The target is phosphoribosylpyrophosphate synthetase from Bacteroidota.

Target sequence: MKSHEIKEIINQELEGEFDLTNVHGLNLNDCLIEPKKEIYLSSTDESITFELWTVLEESADRSGYKITFDGTDKSFGLGILTDQNKLMDIGTYGTFIETIKGM

Starting nanobody, numbered sequentially along the chain: QVQLQESGGGLVQAGGSLRLSCAVSGSGFDIRAMGWYRQAPGKQREFVASILSGGSTNYRDSVKGRFTISRDNAKNTVYLQMNSLKPEDTAVYYCNAVVQFRDSGSRLSLYWGQGTQVTVSS

Predicted complex (target, then binder):
């Protein structure tokens, strides 16, 4: 799967949606990034890894939540980067909109 | 019926300390992560700290070394120890929790508390 295909999926979900400010005042439209493929560790068993796309960074310093995309089942989820520089998968939420509304 | 209740906010002089608590009530779920965010008037909410169920932590750079997140798994409670407070730390502090209900498969739910005010005077 390629980065532009992921952007198309997100754009189709956002069709007609112009305000991505979540319930806490964060404008998530400013947090979208070019989808980047990264290796995530399972938060319940660090010996298990997933190749996921990072599509949103809540914070410019990479702290806080990330939105992930799993190209195998085409679902979005959450991840974090720990102080030990470990990318951790928190699990899937479904669509991009469902994931944003859960942030 | 997951509810989060923050406590421990208040007024403190610069250089002082506060300890925030956030208790998660309810049953039938596992907590995957908990975190603290803050929002000053007229500003966007910002990430402060998070802790995974396994104990790994993450901090906003501006609070590293001054703030410590911890949790008591037996009480489903997360804490934020805030030391060396500055007027810039003045905000409403919100906790959140990422939970997985045991009967919902792999889907996650995110819950937020109502917030607790922290005011740091110069």
């Amino acid at each position: 799967m390629k980065s532009h295909e992921i952007k198309e999926i997100i754009n189709q979900e956002l069709e007609g949606e112009f305000d991505l400010t979540n319930v806490h005042g964060l404008n998530l439209n400013d947090c979208l990034i070019e989808p980047k493929k990264e290796i995530y560790l399972s938060s319940t068993d660090e010996s298990i890894t997933f190749e996921l796309w990072t599509v949103l960074e809540e914070s410019a310093d990479r702290s806080g939540y990330k939105i992930t995309f799993d190209g195998t089942d085409k679902s979005f989820g959450l991840g974090i980067l720990t102080d030990q520089n470990k990318l951790m998968d928190i699990g899937t939420y479904g669509t991009f909109i469902e994931t944003i509304k859960g942030m | 019926q997951v509810q989060l209740q923050e406590s421990g906010g208040g007024l403190v002089q610069a250089g002082g300390s506060l300890r925030l608590s956030c208790a998660v009530s309810g049953s039938g779920f596992d907590i995957r992560a908990m975190g603290w965010y803050r929002q000053a008037p007229g500003k966007q909410r910002e990430f402060v700290a998070s802790i995974l169920s396994g104990g790994s932590t993450n901090y906003r750079d501006s609070v590293k070394g001054r703030f410590t997140i911890s949790r008591d798994n037996a009480k489903n409670t997360v804490y934020l120890q805030m030391n060396s407070l500055k007027p810039e730390d003045t905000a409403v502090y919100y906790c959140n929790a990422v939970v997985q209900f045991r009967d919902s498969g792999s889907r996650l739910s995110l819950y937020w508390g109502q917030g607790t005010q922290v005011t740091v005077s110069s």

Every structure and outcome described here came from computational prediction, and none has been tested in the laboratory.

The first mutant combined R32I in CDR1 with S109F in CDR3 and was predicted to bind more weakly than the starting nanobody. The binder's Arg32 had hydrogen-bonded to target Ser43, which isoleucine's side chain cannot do, while its Ser109 had only grazed target Tyr93. The mutant could not be placed reliably, so its contacts were unknown, and the starting design was kept.

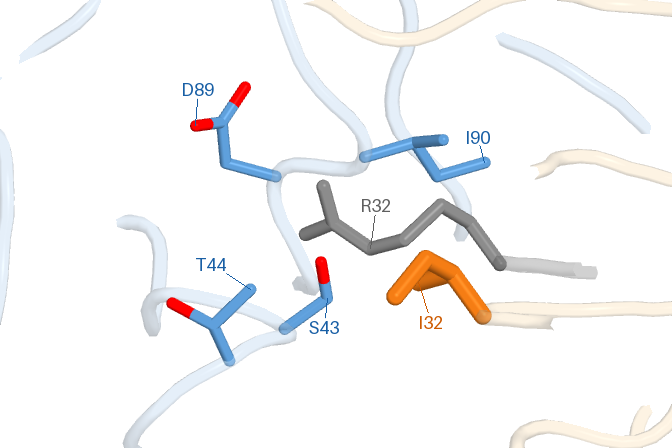
R32I is shown near target Ser43 and Ile90, with the old side chain gray, the new one orange and target residues blue. Throughout, dashed lines are the polar contacts of just the one model drawn; the text counts only contacts that most of the models share.

A33L in CDR1 and Q100P in CDR3 were together predicted to strengthen binding. The binder's Ala33 had hardly reached target Tyr65, whereas leucine lay against both Tyr65 and Ile80, plausibly filling space over a hydrophobic surface. Binder position 100 made no lasting contact either way, although proline could have stiffened the loop. Elsewhere, the binder's Arg32 met target Ile90, its Leu108 met Leu78, and its Asn96 hydrogen-bonded to Tyr65. This became the best design so far.

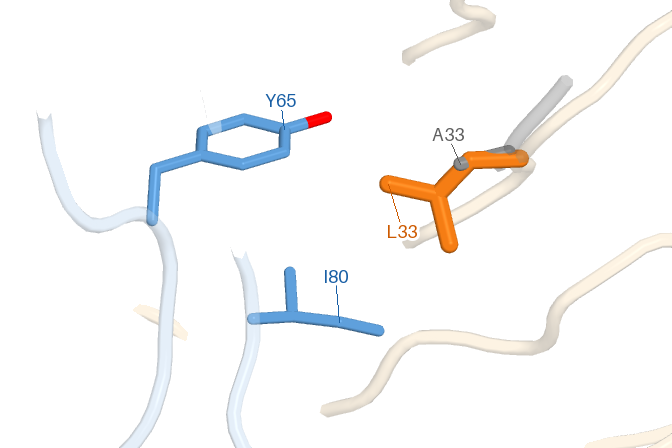
A33L is shown with target Tyr65 and Ile80.

With R32T and S109L, the next mutant scored below that design. The binder's Arg32 had rested on target Ile90 and hydrogen-bonded to its backbone, but the shorter threonine only brushed Ile90 and Ser43. Leucine at binder position 109 stayed as peripheral as serine. Lost reach at position 32 seemed the likelier cause, and both swaps were dropped.

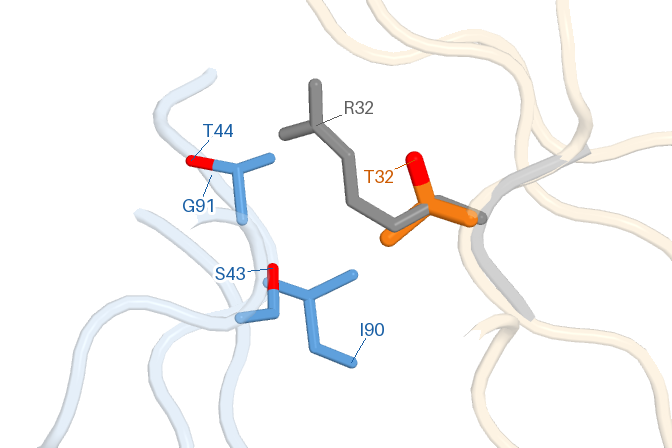
R32T is shown beside target Ser43, Thr44, Ile90 and Gly91.

S56L in CDR2, with S106Y and L110V in CDR3, was predicted to destabilize the complex severely. The binder's Ser56 had touched target Thr82, its Ser106 had shared a backbone hydrogen bond with Thr92, and its Leu110 had covered Tyr65 and Met103 while bonding through its backbone to Tyr93. Enlarging both serines may have crowded the interface, but no dependable structure emerged to show this. None of the swaps was retained.

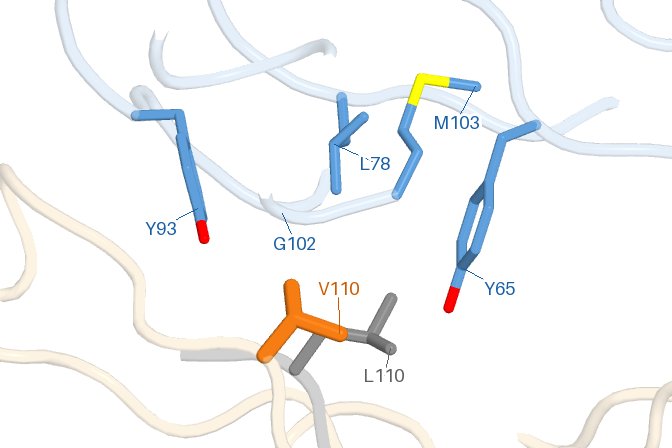
L110V is shown among target Tyr65, Leu78, Tyr93, Gly102 and Met103.

A mutant carrying R32N, L52I in CDR2 and L110Y was predicted to weaken binding. The binder's Asn32 preserved the contacts with target Ile90 and added a hydrogen bond to Ser43, while its Ile52 kept Met88 but traded Ile80 for Ser43. Tyrosine at binder position 110 spread onto target Leu78, Tyr93 and Gly102, yet the backbone bond to Tyr93 disappeared, as did one from the binder's Trp112 to the Met103 backbone. The ring may have displaced its own stretch of backbone. The mutant was set aside.

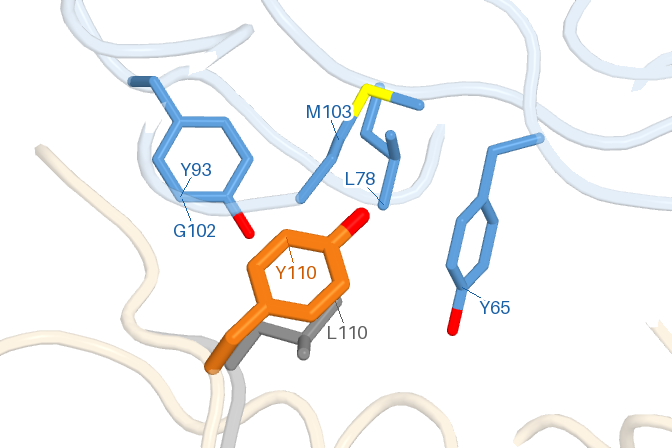
L110Y is shown with target Tyr65, Leu78, Tyr93, Gly102 and Met103.

Pairing L108Y with L110W, both in CDR3, was predicted to impair binding. The binder's Tyr108 still covered target Ile90, Gly91 and Tyr93, but lost leucine's contact with Leu78 and the backbone pairing with Thr92. Its Trp110 behaved like the earlier tyrosine, touching more of the target while the same bonds to Tyr93 and Met103 vanished. Broader contact apparently did not repay the lost hydrogen bonds, and the leucines stayed.

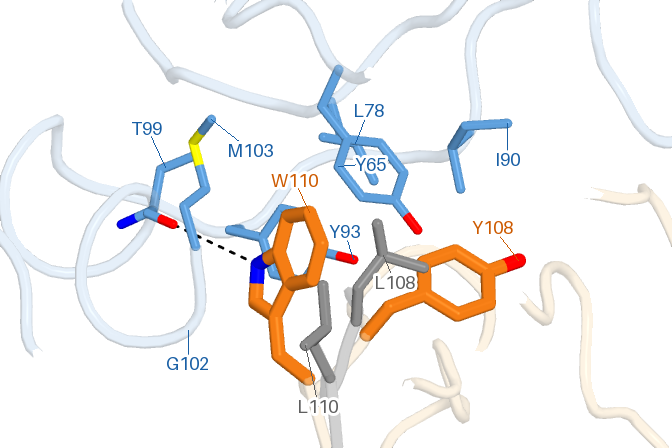
L108Y and L110W are shown near target Tyr65, Leu78, Ile90, Tyr93 and Met103.

R32K with L108G also scored below the best design so far. Lysine retained the charge at binder position 32 but only skimmed target Ser43 and Ile90, suggesting that charge alone could not replace arginine. The binder's Gly108 kept the backbone bond to target Thr92 but had no side chain to lay over Leu78, Ile90, Gly91 and Tyr93. Neighboring binder residues picked up some hydrophobic contact, apparently too little, and neither swap was kept.

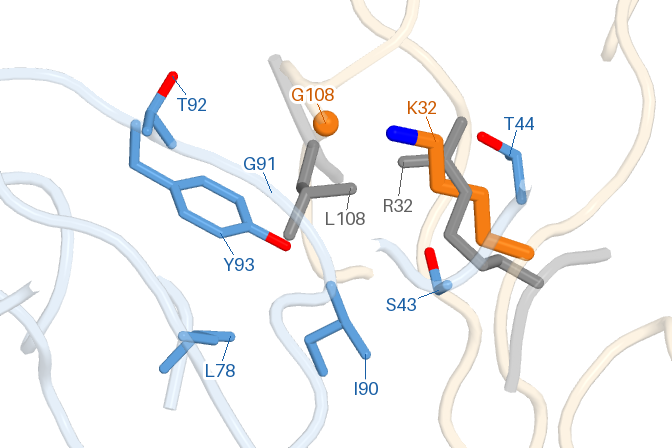
R32K and L108G are shown with target Ser43, Leu78, Ile90, Thr92 and Tyr93.

For N58P in CDR2 with L108F, the prediction was much weaker binding. The binder's Asn58 had touched target Ser63 and hydrogen-bonded to the Leu81 backbone. Proline has no hydrogen-bond donor and can distort a strand, while phenylalanine brought extra bulk to binder position 108. With no trustworthy placement for the mutant, either could have been responsible, and both were discarded.

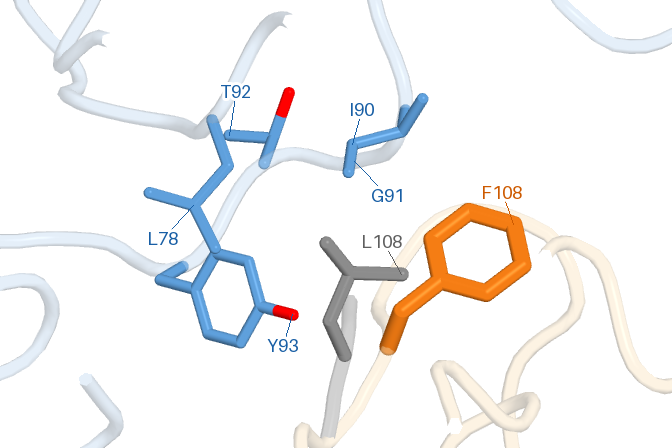
L108F is shown beside target Leu78, Ile90, Gly91, Thr92 and Tyr93.

N58E with L110S was predicted to stabilize the complex. The binder's longer Glu58 touched target Ser63 and Leu81, and hydrogen-bonded to the backbone of Gly64 instead of Leu81. A carboxylate is a good acceptor for a backbone NH, which may explain the fit. The binder's Ser110 gave up hydrophobic contact with target Tyr65 and Met103 but hydrogen-bonded to Tyr93 and the Gly102 backbone, while its Asn96 and Val98 settled against Tyr65 and Leu78, respectively. Both swaps were carried forward.

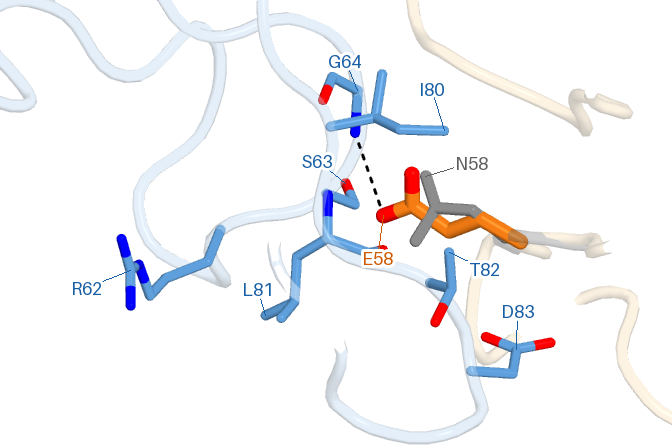
N58E is shown near target Ser63, Gly64, Leu81 and Asp83.

The combination of L108Y and S110M was predicted to bind more weakly than this updated design. The binder's Tyr108 kept its backbone bond to target Thr92 this time, but lost Ile90. Its Met110 reached target Tyr65 and Met103 at the expense of the bond to Gly102, and its Val98 left Leu78. Poorer coverage of Ile90 and Leu78 may have mattered, and the mutant went no further.

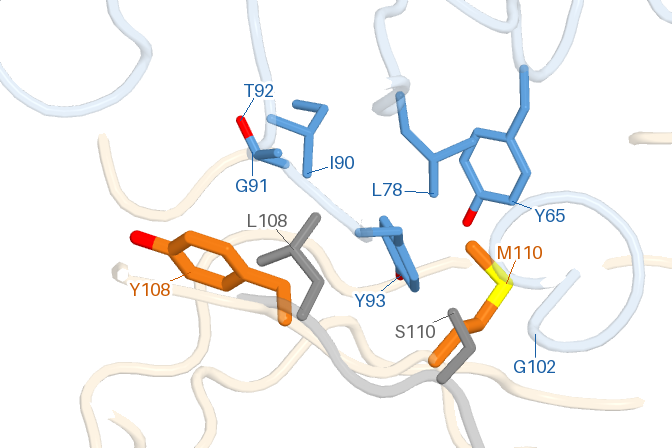
L108Y and S110M are shown with target Tyr65, Leu78, Ile90, Tyr93 and Gly102.

Two CDR2 swaps, L52N and E58V, were predicted to impair binding greatly. The binder's Leu52 had sat against target Ile80 and Met88, greasy neighbors poorly suited to asparagine. Valine at binder position 58 could not reproduce glutamate's hydrogen bond to target Gly64. These explanations rested on chemistry alone, since the mutant's position was uncertain, and the best design so far stood.

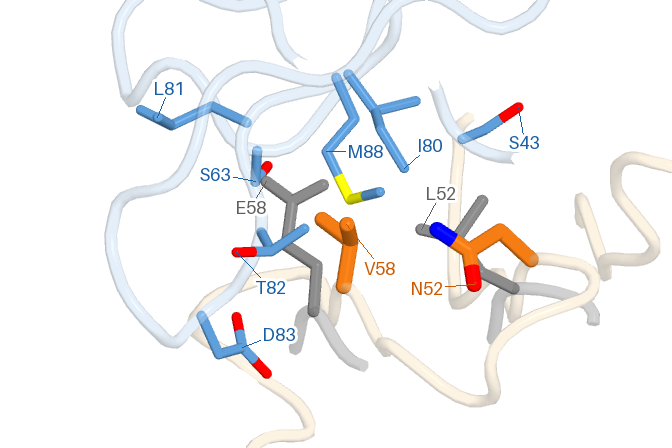
L52N and E58V are shown among target Ser63, Ile80, Leu81 and Met88.

Y59N in CDR2, together with R107G and S110L in CDR3, was predicted to improve binding. The binder's Asn59 kept its backbone hydrogen bond to target Asp83 and added another, and its Thr57 gained one there too. The restored Leu110 nestled among target Tyr65, Leu78, Tyr93, Gly102 and Met103 with its backbone bond to Tyr93 intact, and the binder's framework Arg45 bonded to the Met103 backbone. These gains apparently outweighed the cost at binder position 107, where glycine lost arginine's salt bridge to target Glu98 and hydrogen bond to the Tyr93 backbone. All three swaps entered the best design so far.

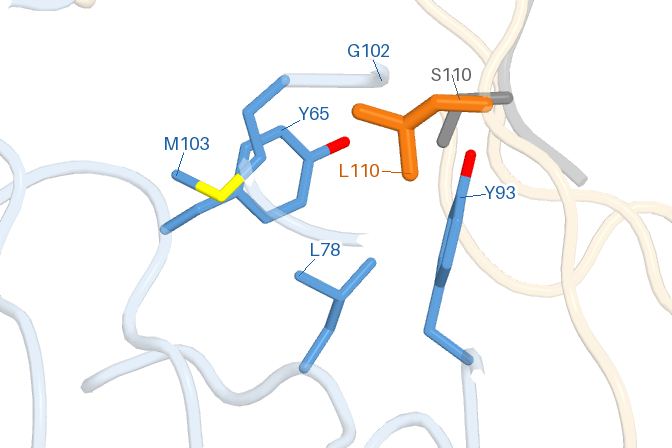
S110L is shown with target Tyr65, Leu78, Tyr93, Gly102 and Met103.

R32Q with N96Y in CDR3 scored far below it. The binder's Arg32 had been lying against target Thr44 and Ile90 and bonding to the Ile90 backbone, while its Asn96 both touched and hydrogen-bonded to Tyr65. Glutamine has less reach than arginine, and tyrosine may have been too large for asparagine's place. No convincing binding mode was found, and the swaps were abandoned.

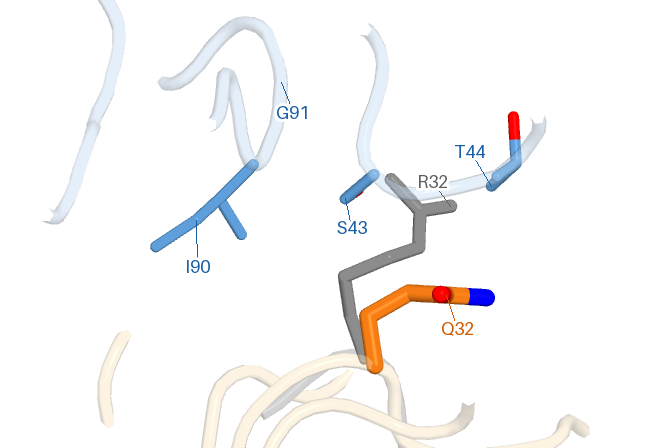
R32Q is laid onto the earlier design's pose beside target Ser43, Thr44, Ile90 and Gly91.

A large weakening of binding was predicted for N96T, S106N and L108F, all in CDR3. The binder's Thr96 still hydrogen-bonded to target Tyr65 but no longer nestled against it, and its Asn106, like serine, scarcely met Thr92. Its Phe108 kept target Gly91 and Tyr93 but lost Ile90 and Thr92, including the backbone pairing. The binder's Leu110 and Trp112 also lost their contacts with target Gly102, suggesting that the whole segment had loosened. Nothing was carried forward.

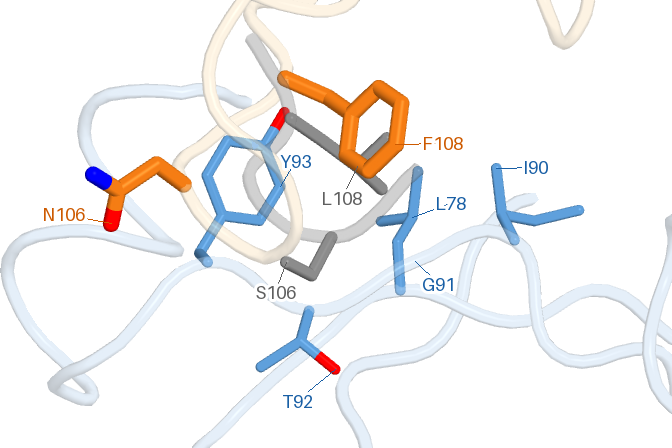
S106N and L108F are shown near target Leu78, Ile90, Thr92 and Tyr93.

E58N and G107R, both returns to starting residues, were predicted to destabilize the complex. The binder's Arg107 recovered its bonds to target Glu98 and Tyr93, but its Asn58 touched only Leu81, losing Ser63 and the bond to Gly64. The binder's Asp61 also came close to the target's like-charged Asp61, and its Arg45 let go of Met103. A recovered salt bridge evidently did not guarantee a gain, and the binder kept Glu58 and Gly107.

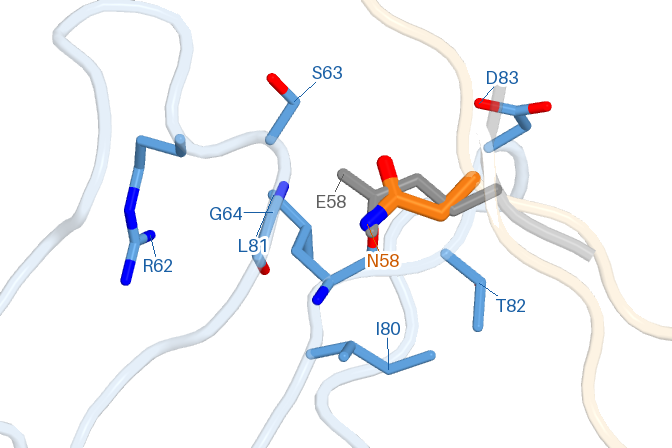
E58N is shown beside target Ser63, Gly64, Leu81 and Asp83.

The mutant with L33N, S106F and L108V was predicted to bind far more weakly. The binder's Leu33 had covered target Tyr65, Ile80 and Ile90, where a polar asparagine would probably be a poor substitute. Phenylalanine added bulk at binder position 106, near target Thr92, and valine shortened the side chain at 108 that had spanned target Ile90 to Tyr93. No reliable structure was available to separate these effects, and the set was dropped.

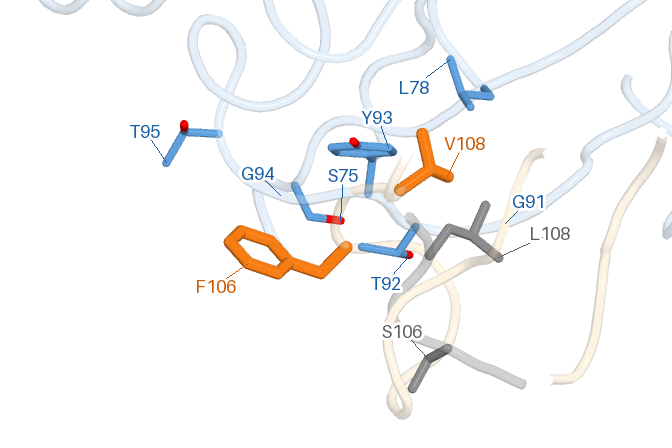
S106F and L108V are laid onto the earlier design's pose near target Gly91, Thr92 and Tyr93.

L52Y, E58S and L108F together were predicted to weaken binding sharply. The binder's Tyr52 kept target Met88 but left Ile80 for Ser43, bonding to its backbone. Its Ser58 bonded to the target's Leu81 backbone instead of Gly64, and its Phe108 gained Leu78 but lost the pairing with Thr92. The binder's Arg32, Arg45 and Val98 each lost a contact too, so the misfit appeared widespread. The best design so far was unchanged.

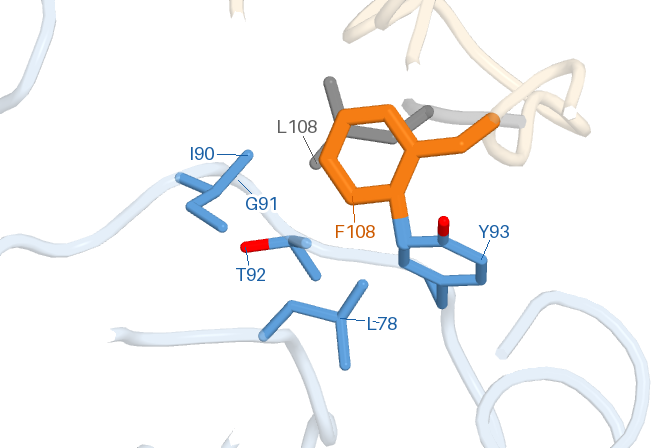
L108F is shown among target Leu78, Ile90, Gly91, Thr92 and Tyr93.

With L108V and S109I, the nanobody was predicted to bind more tightly. The binder's Val108 lay only against target Gly91 but preserved the backbone bond to Thr92, and its Ile109, like serine, just grazed Tyr93. The binder's Ser106 gained a hydrogen bond to target Thr92, while its Thr57 lost one to Asp83. The contacts did not readily explain the gain, though both β-branched residues favor an extended backbone and might have steadied the pairing. Both swaps were kept, suggesting that valine's companions had been the larger problem in its earlier appearance.

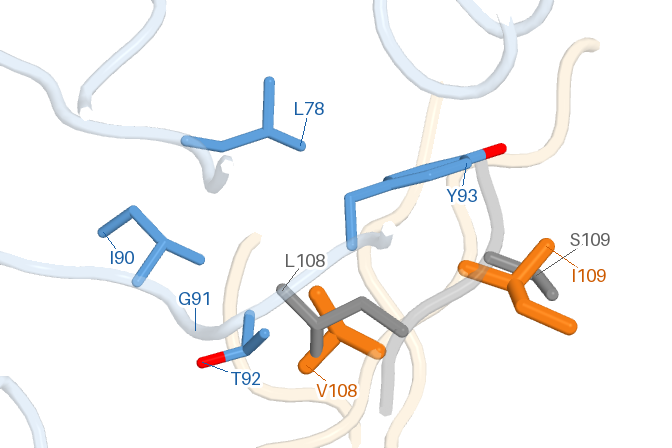
L108V and S109I are shown with target Ile90, Gly91, Thr92 and Tyr93.

That mutant was the best overall, scoring far above the starting nanobody with a confidently modelled interface. It carried A33L, N58E, Y59N, Q100P, R107G, L108V and S109I. Because swaps always came in groups, none could take sole credit.

Final sequence: QVQLQESGGGLVQAGGSLRLSCAVSGSGFDIRLMGWYRQAPGKQREFVASILSGGSTENRDSVKGRFTISRDNAKNTVYLQMNSLKPEDTAVYYCNAVVPFRDSGSGVILYWGQGTQVTVSS

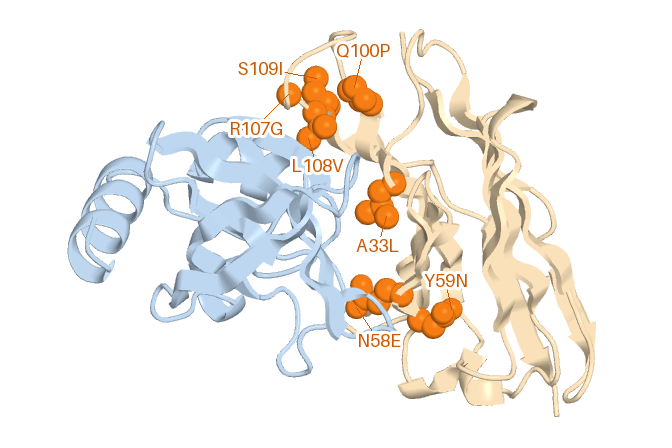
The final complex is shown with the target pale blue, the binder pale orange and the side chains that differ from the start as orange spheres.

The predictions favored covering the target's hydrophobic surface of Tyr65, Leu78, Ile80, Met88 and Ile90 with moderately sized aliphatic side chains, supplied by the binder's Leu33, Leu52, Val98 and Leu110. Serine was also tolerated at 110, where it formed hydrogen bonds instead. Binder position 108 suited valine or leucine, with its backbone paired to target Thr92 alongside Ser106.

Around that surface, they favored polar groups of the right reach: the binder's Arg32 at the target's Ile90 backbone, Glu58 at the Gly64 backbone, Asn96 at Tyr65, and Thr57, Asn59 and Lys64 at Asp83. The unaltered framework contributed too, with the binder's Tyr37 and Arg45 engaging target Glu58, its Phe47 lying over Ser63 and Gly64, and its Trp112 against His24 and Met103.

The predictions disfavored mutants that replaced the binder's Arg32, Leu52, Asn96 or, once installed, Glu58, as well as those with asparagine at 33, glycine at 108, or aromatic rings at 106, 108 or 110. Overall, they favored a close fit that preserved backbone hydrogen bonds over larger side chains that merely touched more of the target.